User: What is the target, and where does the binder sit on it?

Model: The target is a carboxymuconolactone decarboxylase-like domain-containing protein from Pseudomonadota. An antibody Fv is modeled against a site made of helices and loops, with several acidic side chains. The structures are computed rather than measured, so read every effect on binding as a prediction.

User: The target sequence is: MTRLSLPDYDQLSTDQKRVYDDIAAGPRGSVRGPLAIWLNRPELADAAQNLGRYCRYDCSLPKKLRELAILTTARLWDAEFEWAAHVDHARDAGLSEDIIHALRNDQEVPLTTDAETVVYSVTQTLNTTRALPDDLYKQALDILGRDQLVDLIGLLGYYALISMTIKAFDIDPNELKTPKE

The starting Fv is: VH: DVQLQESGPSLVKPSQTLSLTCSVTGDSILRNSWSWIRKFPGNRLEYMGFVRISGKAFYNPSLKSRISITRDTSKNQYYLDLNSVTTEDTATYYCANRNLKYWGQGTLVTVSA VL: DIVLTQSPATLSVTPGNSVSLSCRASQSIGRALHWYQQKSHESPRLLIKYATESLSGIPSRFSGSGSGTDFTLSINSVETEDFGMYFCQQAFDRNLTFGGGTKLEIK

Computed backbone of the complex, before any changes:
């Protein structure tokens, strides 16, 4: 059960309603999970949801690679809400079922392209060692280019914030009504 | 470059707890998931379980309430505890990473009165 | 549990001849099948991952094929250092399982 709840819409402050409505009118279409937690602080919610909108919908990283990074982060953090929220997006973006299955089951991931390999490796390395070795940095820059590499790091930072929020507040994946794994 | 080494007793009495240590060098145990596998007389291999990067463990259902896999990040070690052993637990025990690419040398544990 | 059935249990071969080892899964596992060699007094050695992908340093005479439920490890022109046990292992389910093994021995 989620440790903190958002009041009913009618009981929200003017600023909370404004940010709630902005999120609901945007491409997400609803306020759930981490977004609902952040709305307890509407300035935080506004800043974070705008960063998230850029990372999910507008950044230079191709959608398949975004979802690979997101699902990898979800497994590293044991963030079941994040996994449940994104697994179907990853399928729709063309991430192979073999990769999704391996991520879910803690198997070696059968990556098929250099771009997938560097995205996975950067995500794994930064989340586990908090550093990026020179060889991996050069490889990532060569394969992704400057714009996509910077956007990848931004997306990883955003989904670390998502993951910390999920873990700190015990956000329940059943809030999404996702089938059991 | 990653190396694993099993250590612990070679002989355990029935009904006792078998406790083994895996020492890892060349990588931090926080960066990977780590497994225990055993090989019975007659060459049958059995996956026992693993500990995830998060610290959560998965156990083979056949071992469920008898097994515990834990780790000590300050020593770069992870551990196997198998409770209530019988002679049928006599095997060579291996530590390995999750994808079973890097293996320890194996340690024979005999369960005998 | 996903059961892997290896055949034959023992395969006697004269060096220089080629052999095929079979592994059959009780359900479809896609390409999530790995092959190991284990010689006496050694730890298992990963040869082939994901049915067909050879590890670095594995001799080219080793190759893997198959998907779904039927998998084959082929050894072209067997050499004397190839004798030992061969295991398949599925990596589809969280609970990994192994085949019963094929012993490759000199004829």
């Amino acid at each position: 059960m989620t440790r903190l709840s958002l009041p009913d819409y009618d009981q929200l402050s003017t600023d909370q309603k404004r940010v709630y409505d902005d999120i609901a009118a945007g491409p997400r279409g609803s306020v759930r999970g981490p977004l609902a937690i952040w709305l307890n602080r509407p300035e935080l919610a506004d800043a974070a949801q705008n960063l998230g909108r850029y990372c999910r919908y507008d950044c230079s990283l191709p959608k398949k690679l975004r979802e690979l990074a997101i699902l990898t982060t979800a497994r590293l953090w044991d963030a079941e809400f994040e996994w449940a929220a994104h697994v179907d997006h990853a399928r729709d973006a063309g991430l192979s079922e073999d990769i999704i299955h391996a991520l879910r089951n803690d198997q070696e991931v059968p990556l098929t392209t250099d771009a997938e390999t560097v995205v996975y490796s950067v995500t794994q390395t930064l989340n586990t060692t908090r550093a990026l070795p020179d060889d991996l940095y050069k490889q990532a820059l060569d394969i992704l280019g400057r714009d996509q590499l910077v956007d990848l790091i931004g997306l990883l930072g955003y989904y670390a914030l998502i993951s910390m929020t999920i873990k700190a507040f015990d956000i329940d994946p059943n809030e999404l009504k996702t089938p059991k794994e | 470059d990653v190396q694993l080494q099993e250590s612990g007793p070679s002989l355990v009495k029935p009904s006792q707890t078998l406790s083994l240590t895996c020492s890892v060098t060349g990588d931090s145990i926080l960066r990977n998931s780590w497994s225990w596998i055993r090989k019975f007389p007659g060459n049958r291999l059995e996956y026992m379980g693993f500990v995830r990067i998060s610290g959560k463990a998965f156990y083979n259902p056949s071992l469920k309430s008898r097994i515990s896999i834990t780790r000590d990040t300050s020593k770069n070690q992870y551990y196997l505890d198998l409770n209530s052993v019988t002679t049928e637990d006599t095997a060579t025990y291996y530590c390995a990473n999750r994808n079973l690419k890097y293996w320890g040398q194996g340690t024979l544990v005999t369960v005998s009165a | 549990d996903i059961v892997l059935t290896q055949s034959p249990a023992t395969l006697s071969v004269t060096p220089g001849n080629s052999v095929s080892l079979s592994c059959r899964a009780s359900q479809s596992i896609g390409r999530a099948l790995h092959w190991y060699q284990q010689k006496s007094h050694e730890s298992p050695r990963l040869l082939i991952k994901y049915a067909t992908e050879s590890l670095s340093g594995i001799p080219s005479r080793f190759s893997g094929s198959g998907s779904g439920t039927d998998f084959t490890l082929s050894i072209n022109s067997v050499e004397t250092e190839d004798f030992g046990m061969y295991f398949c292992q599925q990596a589809f389910d969280r609970n990994l399982t192994f085949g019963g093994g094929t012993k490759l021995e000199i004829k």

How are the residues named?

Model: HC and LC mark the binder's heavy and light chains, and residues without either label belong to the target. Numbering is sequential along each chain. Each mutant is compared with the parent sequence, the best design so far.

User: HC R31 rests on T129, LC Y50 lies against E108 and P110 and hydrogen-bonds to the E108 backbone, and the LC A91 backbone bonds to Q107. Would dropping HC R31E + LC Y50M + LC A91T from the panel mean missing a better binder?

Model: No, predicted binding declines sharply. No reliable pose emerges, so contacts cannot show which mutation is responsible.

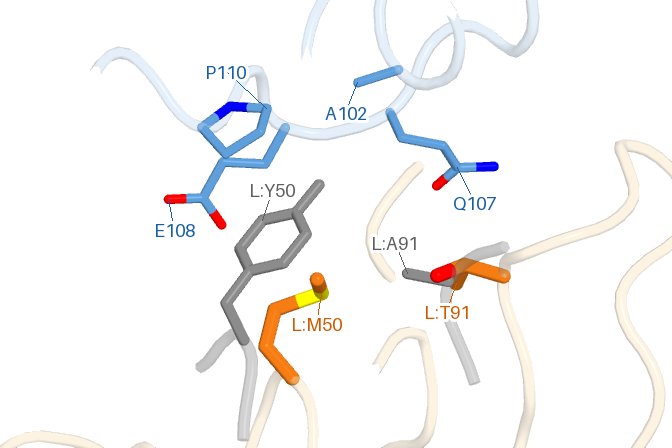
LC Y50M + LC A91T beside A102, Q107, E108 and P110, with old side chains gray, new ones orange and target residues blue. Only one of the repeated predictions is pictured each time, with dashes for its possible hydrogen bonds; the text follows the consensus of the predictions, so the two can differ.

User: HC K56 only grazes D78. Does HC K56R enhance binding?

Model: No, predicted binding is about the same, and the parent sequence stays. Arginine also just brushes D78, so it probably offers the same charge at the same marginal contact.

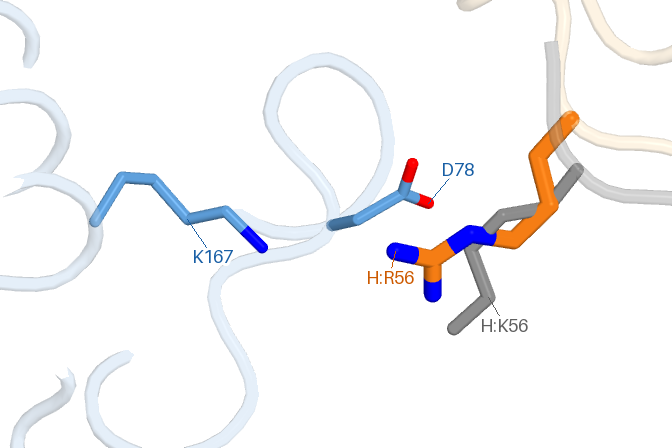
HC K56R near target D78 and K167.

User: LC F92 lies against H101 and hydrogen-bonds to it through its own backbone. Does LC F92N give the target a stronger partner?

Model: No, a weaker one is predicted. The backbone bond survives, but the packing goes, as do the LC Y50 contact with P110 and the LC D93 bond to Q107. HC I53 picks up L76. The aromatic ring likely helps seat the light chain against the histidine.

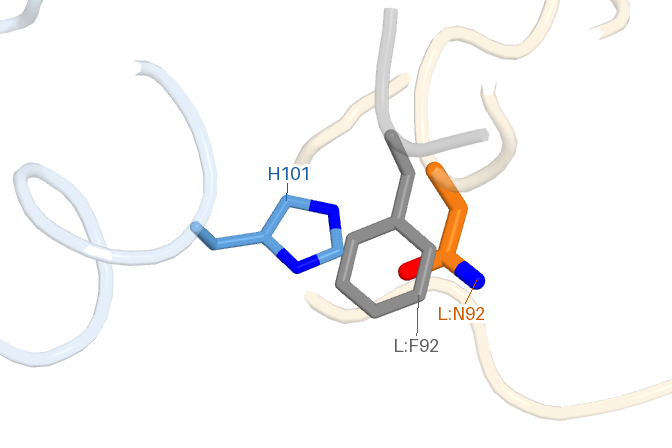
LC F92N beside target H101.

User: HC F50 and HC R98 press on D106, and the arginine hydrogen-bonds to the N105 and D106 backbone. LC Y50 meets E108 and P110. Determine whether binding rises after HC F50R + HC R98T + LC Y50F.

Model: No, computed binding falls. HC R50 forms a salt bridge with D106 and bonds to the N105 backbone, but HC T98 hardly reaches D106. LC F50 keeps its packing and, lacking the hydroxyl, loses the E108 hydrogen bond. Elsewhere HC I53 gains L76, while bonds from HC R52 to R75 and LC A91 to Q107 disappear. The gains apparently fail to cover the losses.

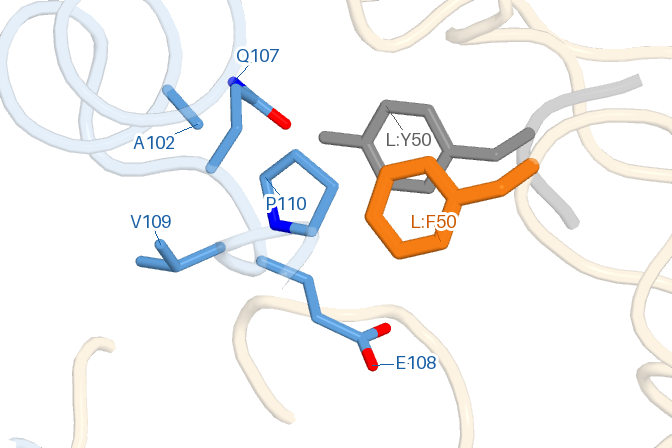
LC Y50F among target A102, Q107, E108, V109 and P110.

User: HC L30 skims T128, and HC F50 sits against D106. Evaluate HC L30I + HC F50I: better binder, worse or equivalent?

Model: Far worse, by prediction, with no dependable pose. Branched isoleucine may be a poor substitute for the flat ring at D106, but the two mutations cannot be separated.

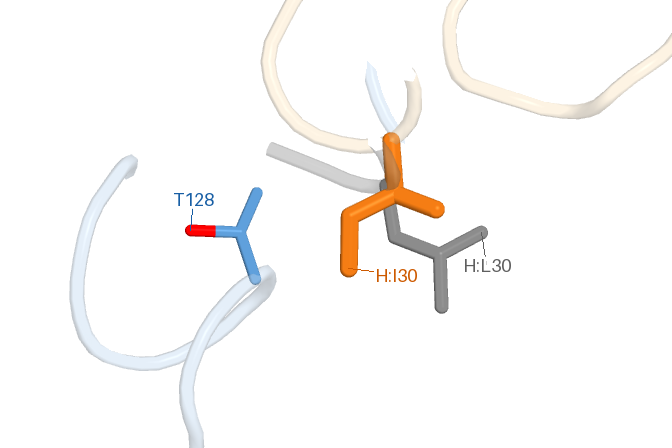
HC L30I near target T128.

User: HC R98 holds N105 and D106. LC R94 bonds to the R104 backbone, close to the positive charges of R75 and R104, and LC L96 brushes Q107. Would HC R98N + LC R94G + LC L96F be a gain or a loss?

Model: A large predicted loss. The complex is too uncertain to read, though removing two arginines that grip the target's backbone is a plausible cause.

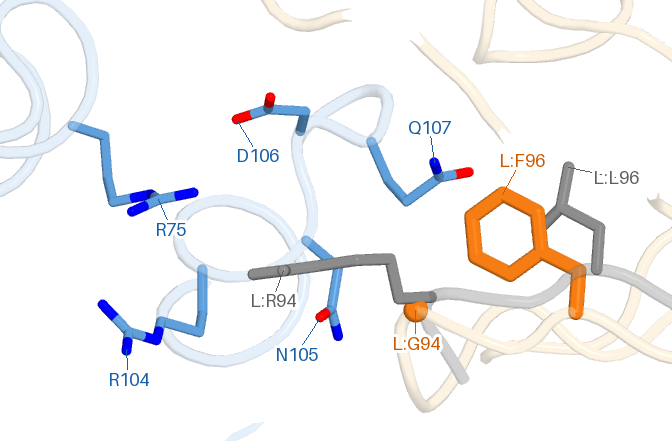
LC R94G + LC L96F with target R75, R104, N105, D106 and Q107.

User: HC R31 contacts T129, and LC R31 forms a salt bridge with D98. Would leaving out HC R31Y + LC R31Q mean missing a better binder?

Model: No, binding is expected to decline. HC Y31 covers T128 and T129 and LC R94 gains N105, but LC Q31 has no lasting contact, and light-chain packing on E108 and P110 thins. Losing the charge opposite D98 may outweigh the additions.

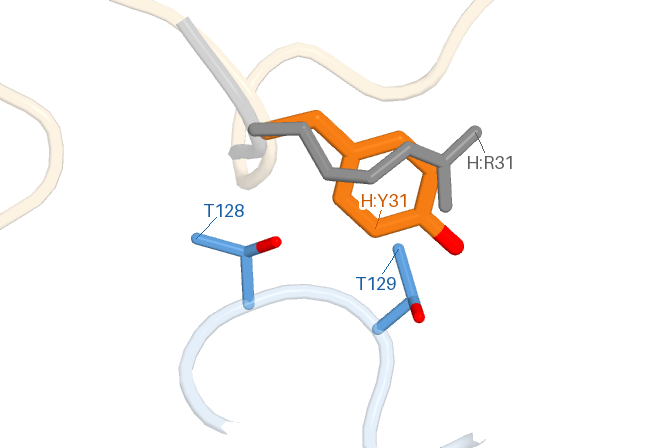
HC R31Y beside target T128 and T129.

User: HC R98 lies on D106 and bonds to the N105 and D106 backbone. Does HC R98N alone enhance binding?

Model: No, it greatly reduces predicted binding. Asparagine only skims D106 and Q107, and both LC A91 and LC D93 lose their bonds to Q107. Arginine's long reach seems to hold this target loop where the light chain can also engage it.

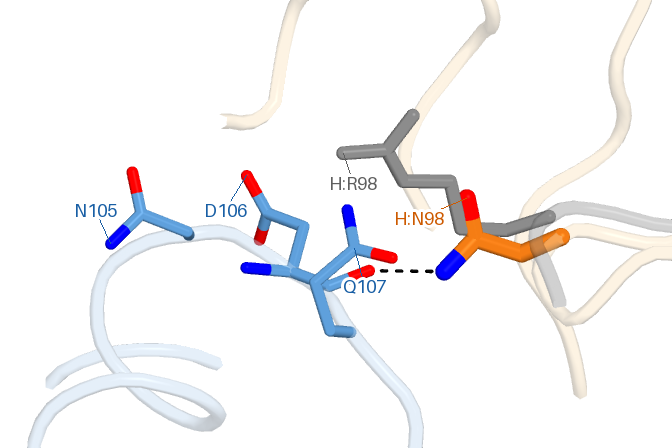
HC R98N facing target N105, D106 and Q107.

User: HC R31 meets T129, HC R98 meets N105 and D106, and LC Y50 meets E108 and P110. Does HC R31Q + HC R98Y + LC Y50W make a stronger partner than the parent sequence?

Model: No, a much weaker one is predicted, without a trustworthy pose. Losing HC R98 could be enough, which leaves the other two mutations unjudged.

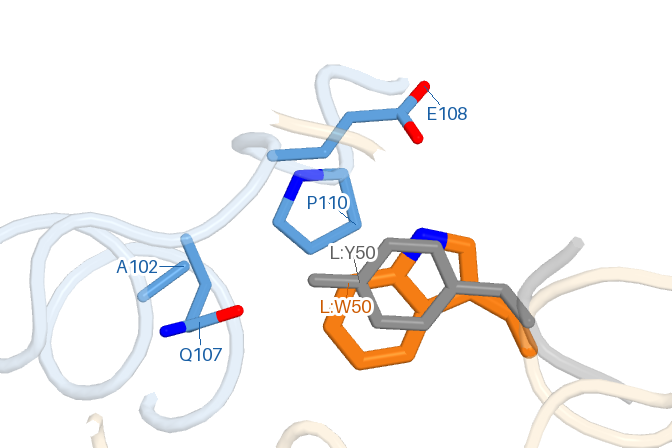
LC Y50W near target A102, Q107, E108 and P110.

User: HC S54 hydrogen-bonds to D78, and LC R94 to the R104 backbone. Determine whether binding rises after HC S54H + LC R94S.

Model: No, modeled binding falls steeply, and the placement is unresolved. Histidine may crowd D78, or serine may be too short to reach R104. Any relief of charge repulsion appears insufficient.

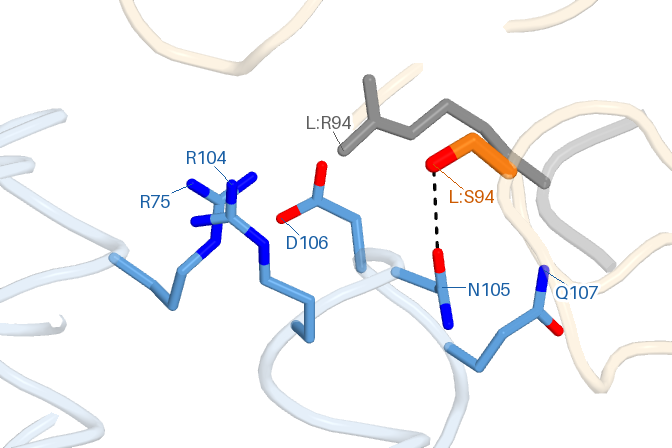
LC R94S with target R75, R104, N105, D106 and Q107.

User: HC K56 grazes D78, LC F92 rests on H101, and the LC D93 backbone bonds to Q107. Evaluate HC K56Y + LC F92S + LC D93G: better, worse or equivalent?

Model: A much worse predicted binder, with no credible pose. Removing the ring at H101 may hurt, as with LC F92N, and glycine may loosen the loop.

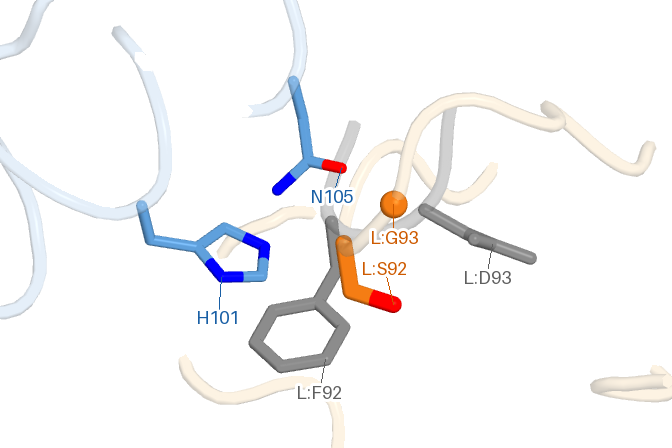
LC F92S + LC D93G near target H101 and N105.

User: HC N99, in CDR-H3, scarcely reaches E108. Would HC N99Y be a gain or a loss?

Model: A predicted gain, and this mutant becomes the parent sequence. Tyrosine lies against Q107 and E108. Its broad ring probably buries more of the loop that neighboring HC R98 already holds.

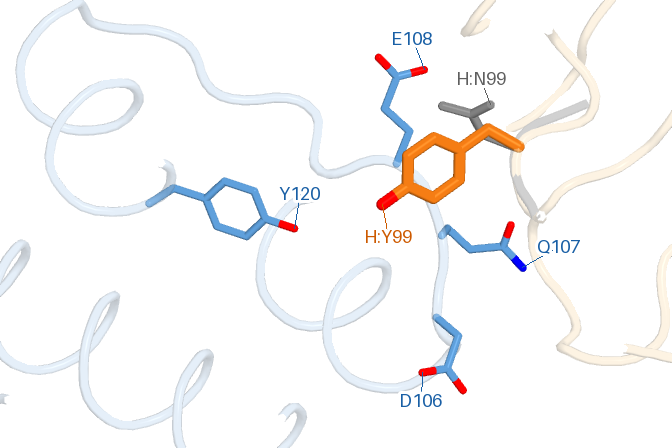
HC N99Y among target D106, Q107, E108 and Y120.

User: HC R31 leans on T129, and LC F92 on H101. Would dropping HC R31A + LC F92Y mean missing a better binder?

Model: Yes, it is predicted to bind better, so both mutations join the parent sequence. HC A31 only brushes T128 and T129, while LC Y92 retains the packing and backbone bond at H101. These contacts do not explain the gain or say which mutation supplies it.

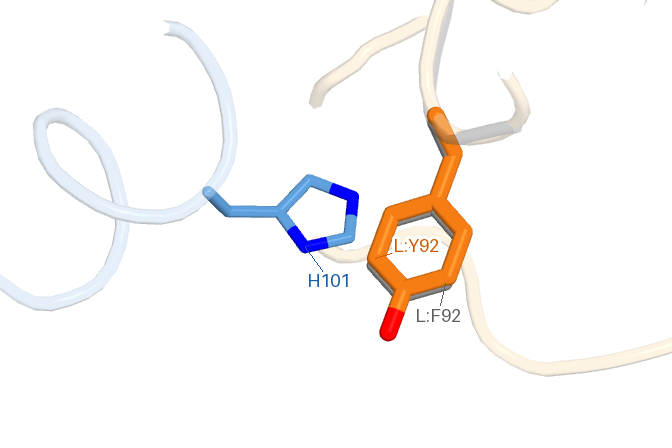
LC F92Y beside target H101.

User: HC S28, LC G30 and LC A32, in the first CDR of each chain, make no stable target contact. Does HC S28L + LC G30R + LC A32F enhance binding?

Model: Yes, it enhances predicted binding, and all three are carried forward. LC R30 forms a salt bridge with D98, LC F32 settles against D98, H101 and A102, and HC L28 grazes T129. Complementary charge and a ring along this helix are the likely reason, though no mutation is tested alone.

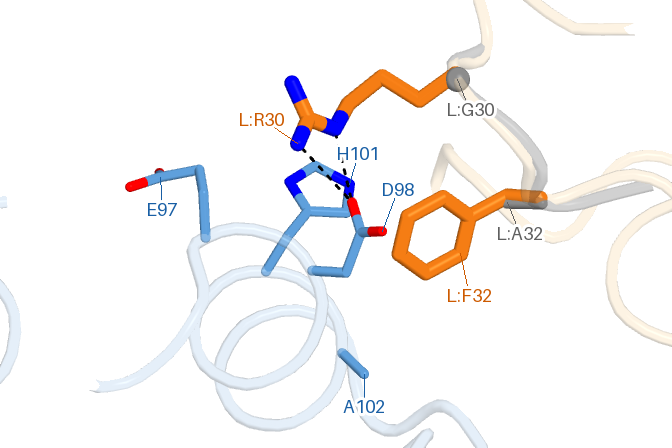
LC A32F + LC G30R along target E97, D98, H101 and A102.

User: HC R52 forms salt bridges with D78 and D106 near positive R75, and HC R98 grips N105 and D106. Does HC R52Y + HC R98S give the target a stronger partner?

Model: No, a far weaker one by prediction. HC Y52 touches and hydrogen-bonds to D106, but both salt bridges vanish, and HC S98 hardly reaches the loop. The HC S54 and LC A91 hydrogen bonds go too. New contacts, including an HC K56 bridge to D78, seemingly cannot replace two arginines at this acidic patch.

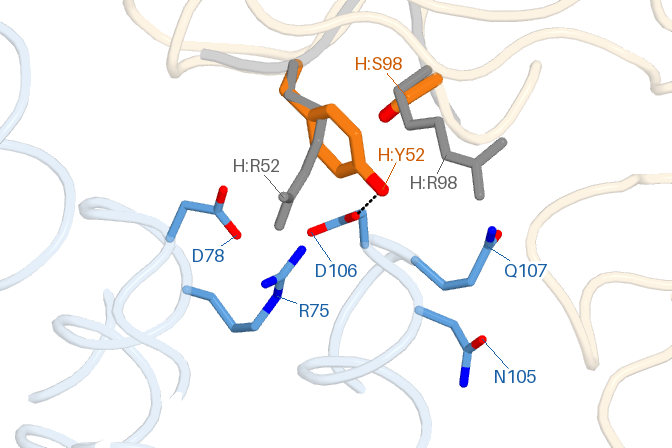
HC R52Y + HC R98S with target R75, D78, N105, D106 and Q107.

User: HC L28 skims T129, and HC R98 bonds to the N105 and D106 backbone. Determine whether binding rises after HC L28I + HC R98Y.

Model: No, computed binding falls a long way. HC I28 has no persistent contact. HC Y98 lies against D106 and Q107 without the backbone bonds, and LC A91 again loses its bond to Q107. Bulk appears to be no substitute for arginine's hydrogen-bond donors.

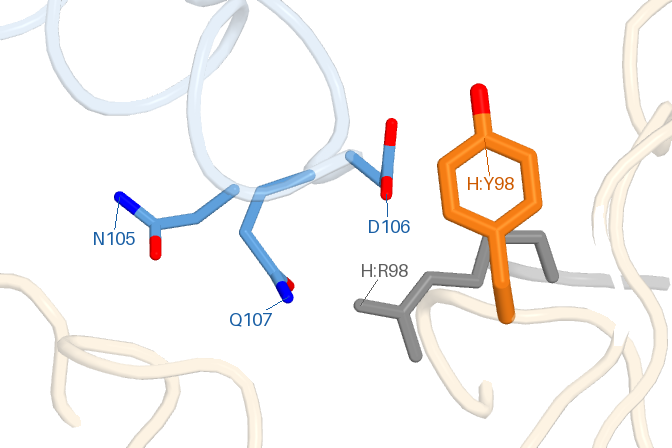
HC R98Y facing target N105, D106 and Q107.

User: HC K56 brushes D78, LC F32 covers D98, H101 and A102, and the LC D93 backbone bonds to Q107. Evaluate HC K56D + LC F32L + LC D93P: better, worse or equivalent?

Model: Far worse in predicted binding. HC D56 puts a negative charge beside D78, and LC L32 merely grazes H101, although LC P93 keeps the backbone bond. Repulsion and lost packing probably contribute, and a cost from proline cannot be excluded.

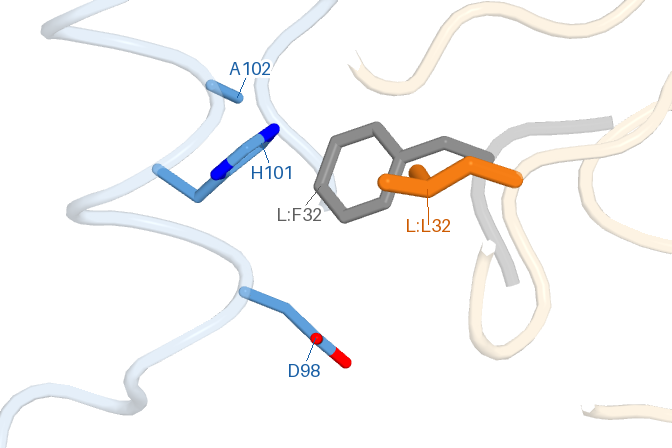
LC F32L near target D98, H101 and A102.

User: Which design is best overall?

Model: The one carrying HC S28L + HC R31A + HC N99Y + LC G30R + LC A32F + LC F92Y. It is predicted to bind far better than the start, with a confidently modeled interface.

Its sequence is: VH: DVQLQESGPSLVKPSQTLSLTCSVTGDLILANSWSWIRKFPGNRLEYMGFVRISGKAFYNPSLKSRISITRDTSKNQYYLDLNSVTTEDTATYYCANRYLKYWGQGTLVTVSA VL: DIVLTQSPATLSVTPGNSVSLSCRASQSIRRFLHWYQQKSHESPRLLIKYATESLSGIPSRFSGSGSGTDFTLSINSVETEDFGMYFCQQAYDRNLTFGGGTKLEIK

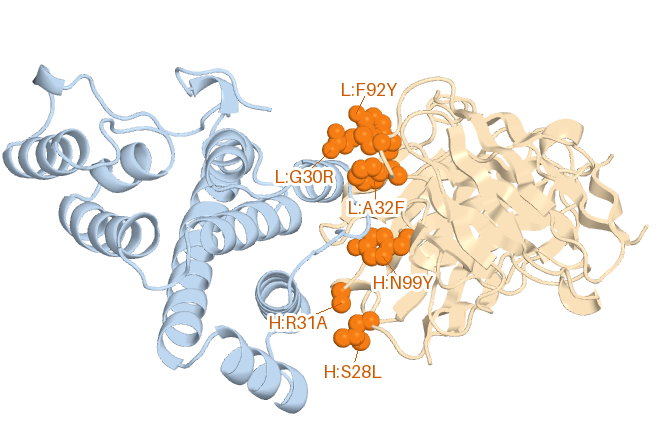
The final complex, with the target pale blue, the binder pale orange and side chains that differ from the start as orange spheres.

User: What does this target want from a binder?

Model: The predictions favor a firm hold on the loop from N105 to P110. Arginine at HC 98 supplies backbone hydrogen bonds, and every mutant replacing it fares worse. Tyrosine at HC 99 adds packing at Q107 and E108. Around them, HC F50 rests on D106, LC K49 and LC Y50 engage E108, and the LC A91 and LC D93 backbones bond to Q107.

They also favor aromatic rings at LC 32 and LC 92 against H101, arginines at LC 30 and LC 31 opposite D98, and HC R52 with small, polar HC S54 at D78. Apart from the ring at LC 92, those preferences are inferred from combined mutations.

The predictions argue against shortening HC R98 or trading it for a ring, and against small polar residues at LC 92. Less certainly, they discourage an acid beside D78 and removing LC R94 merely because positive charges lie nearby.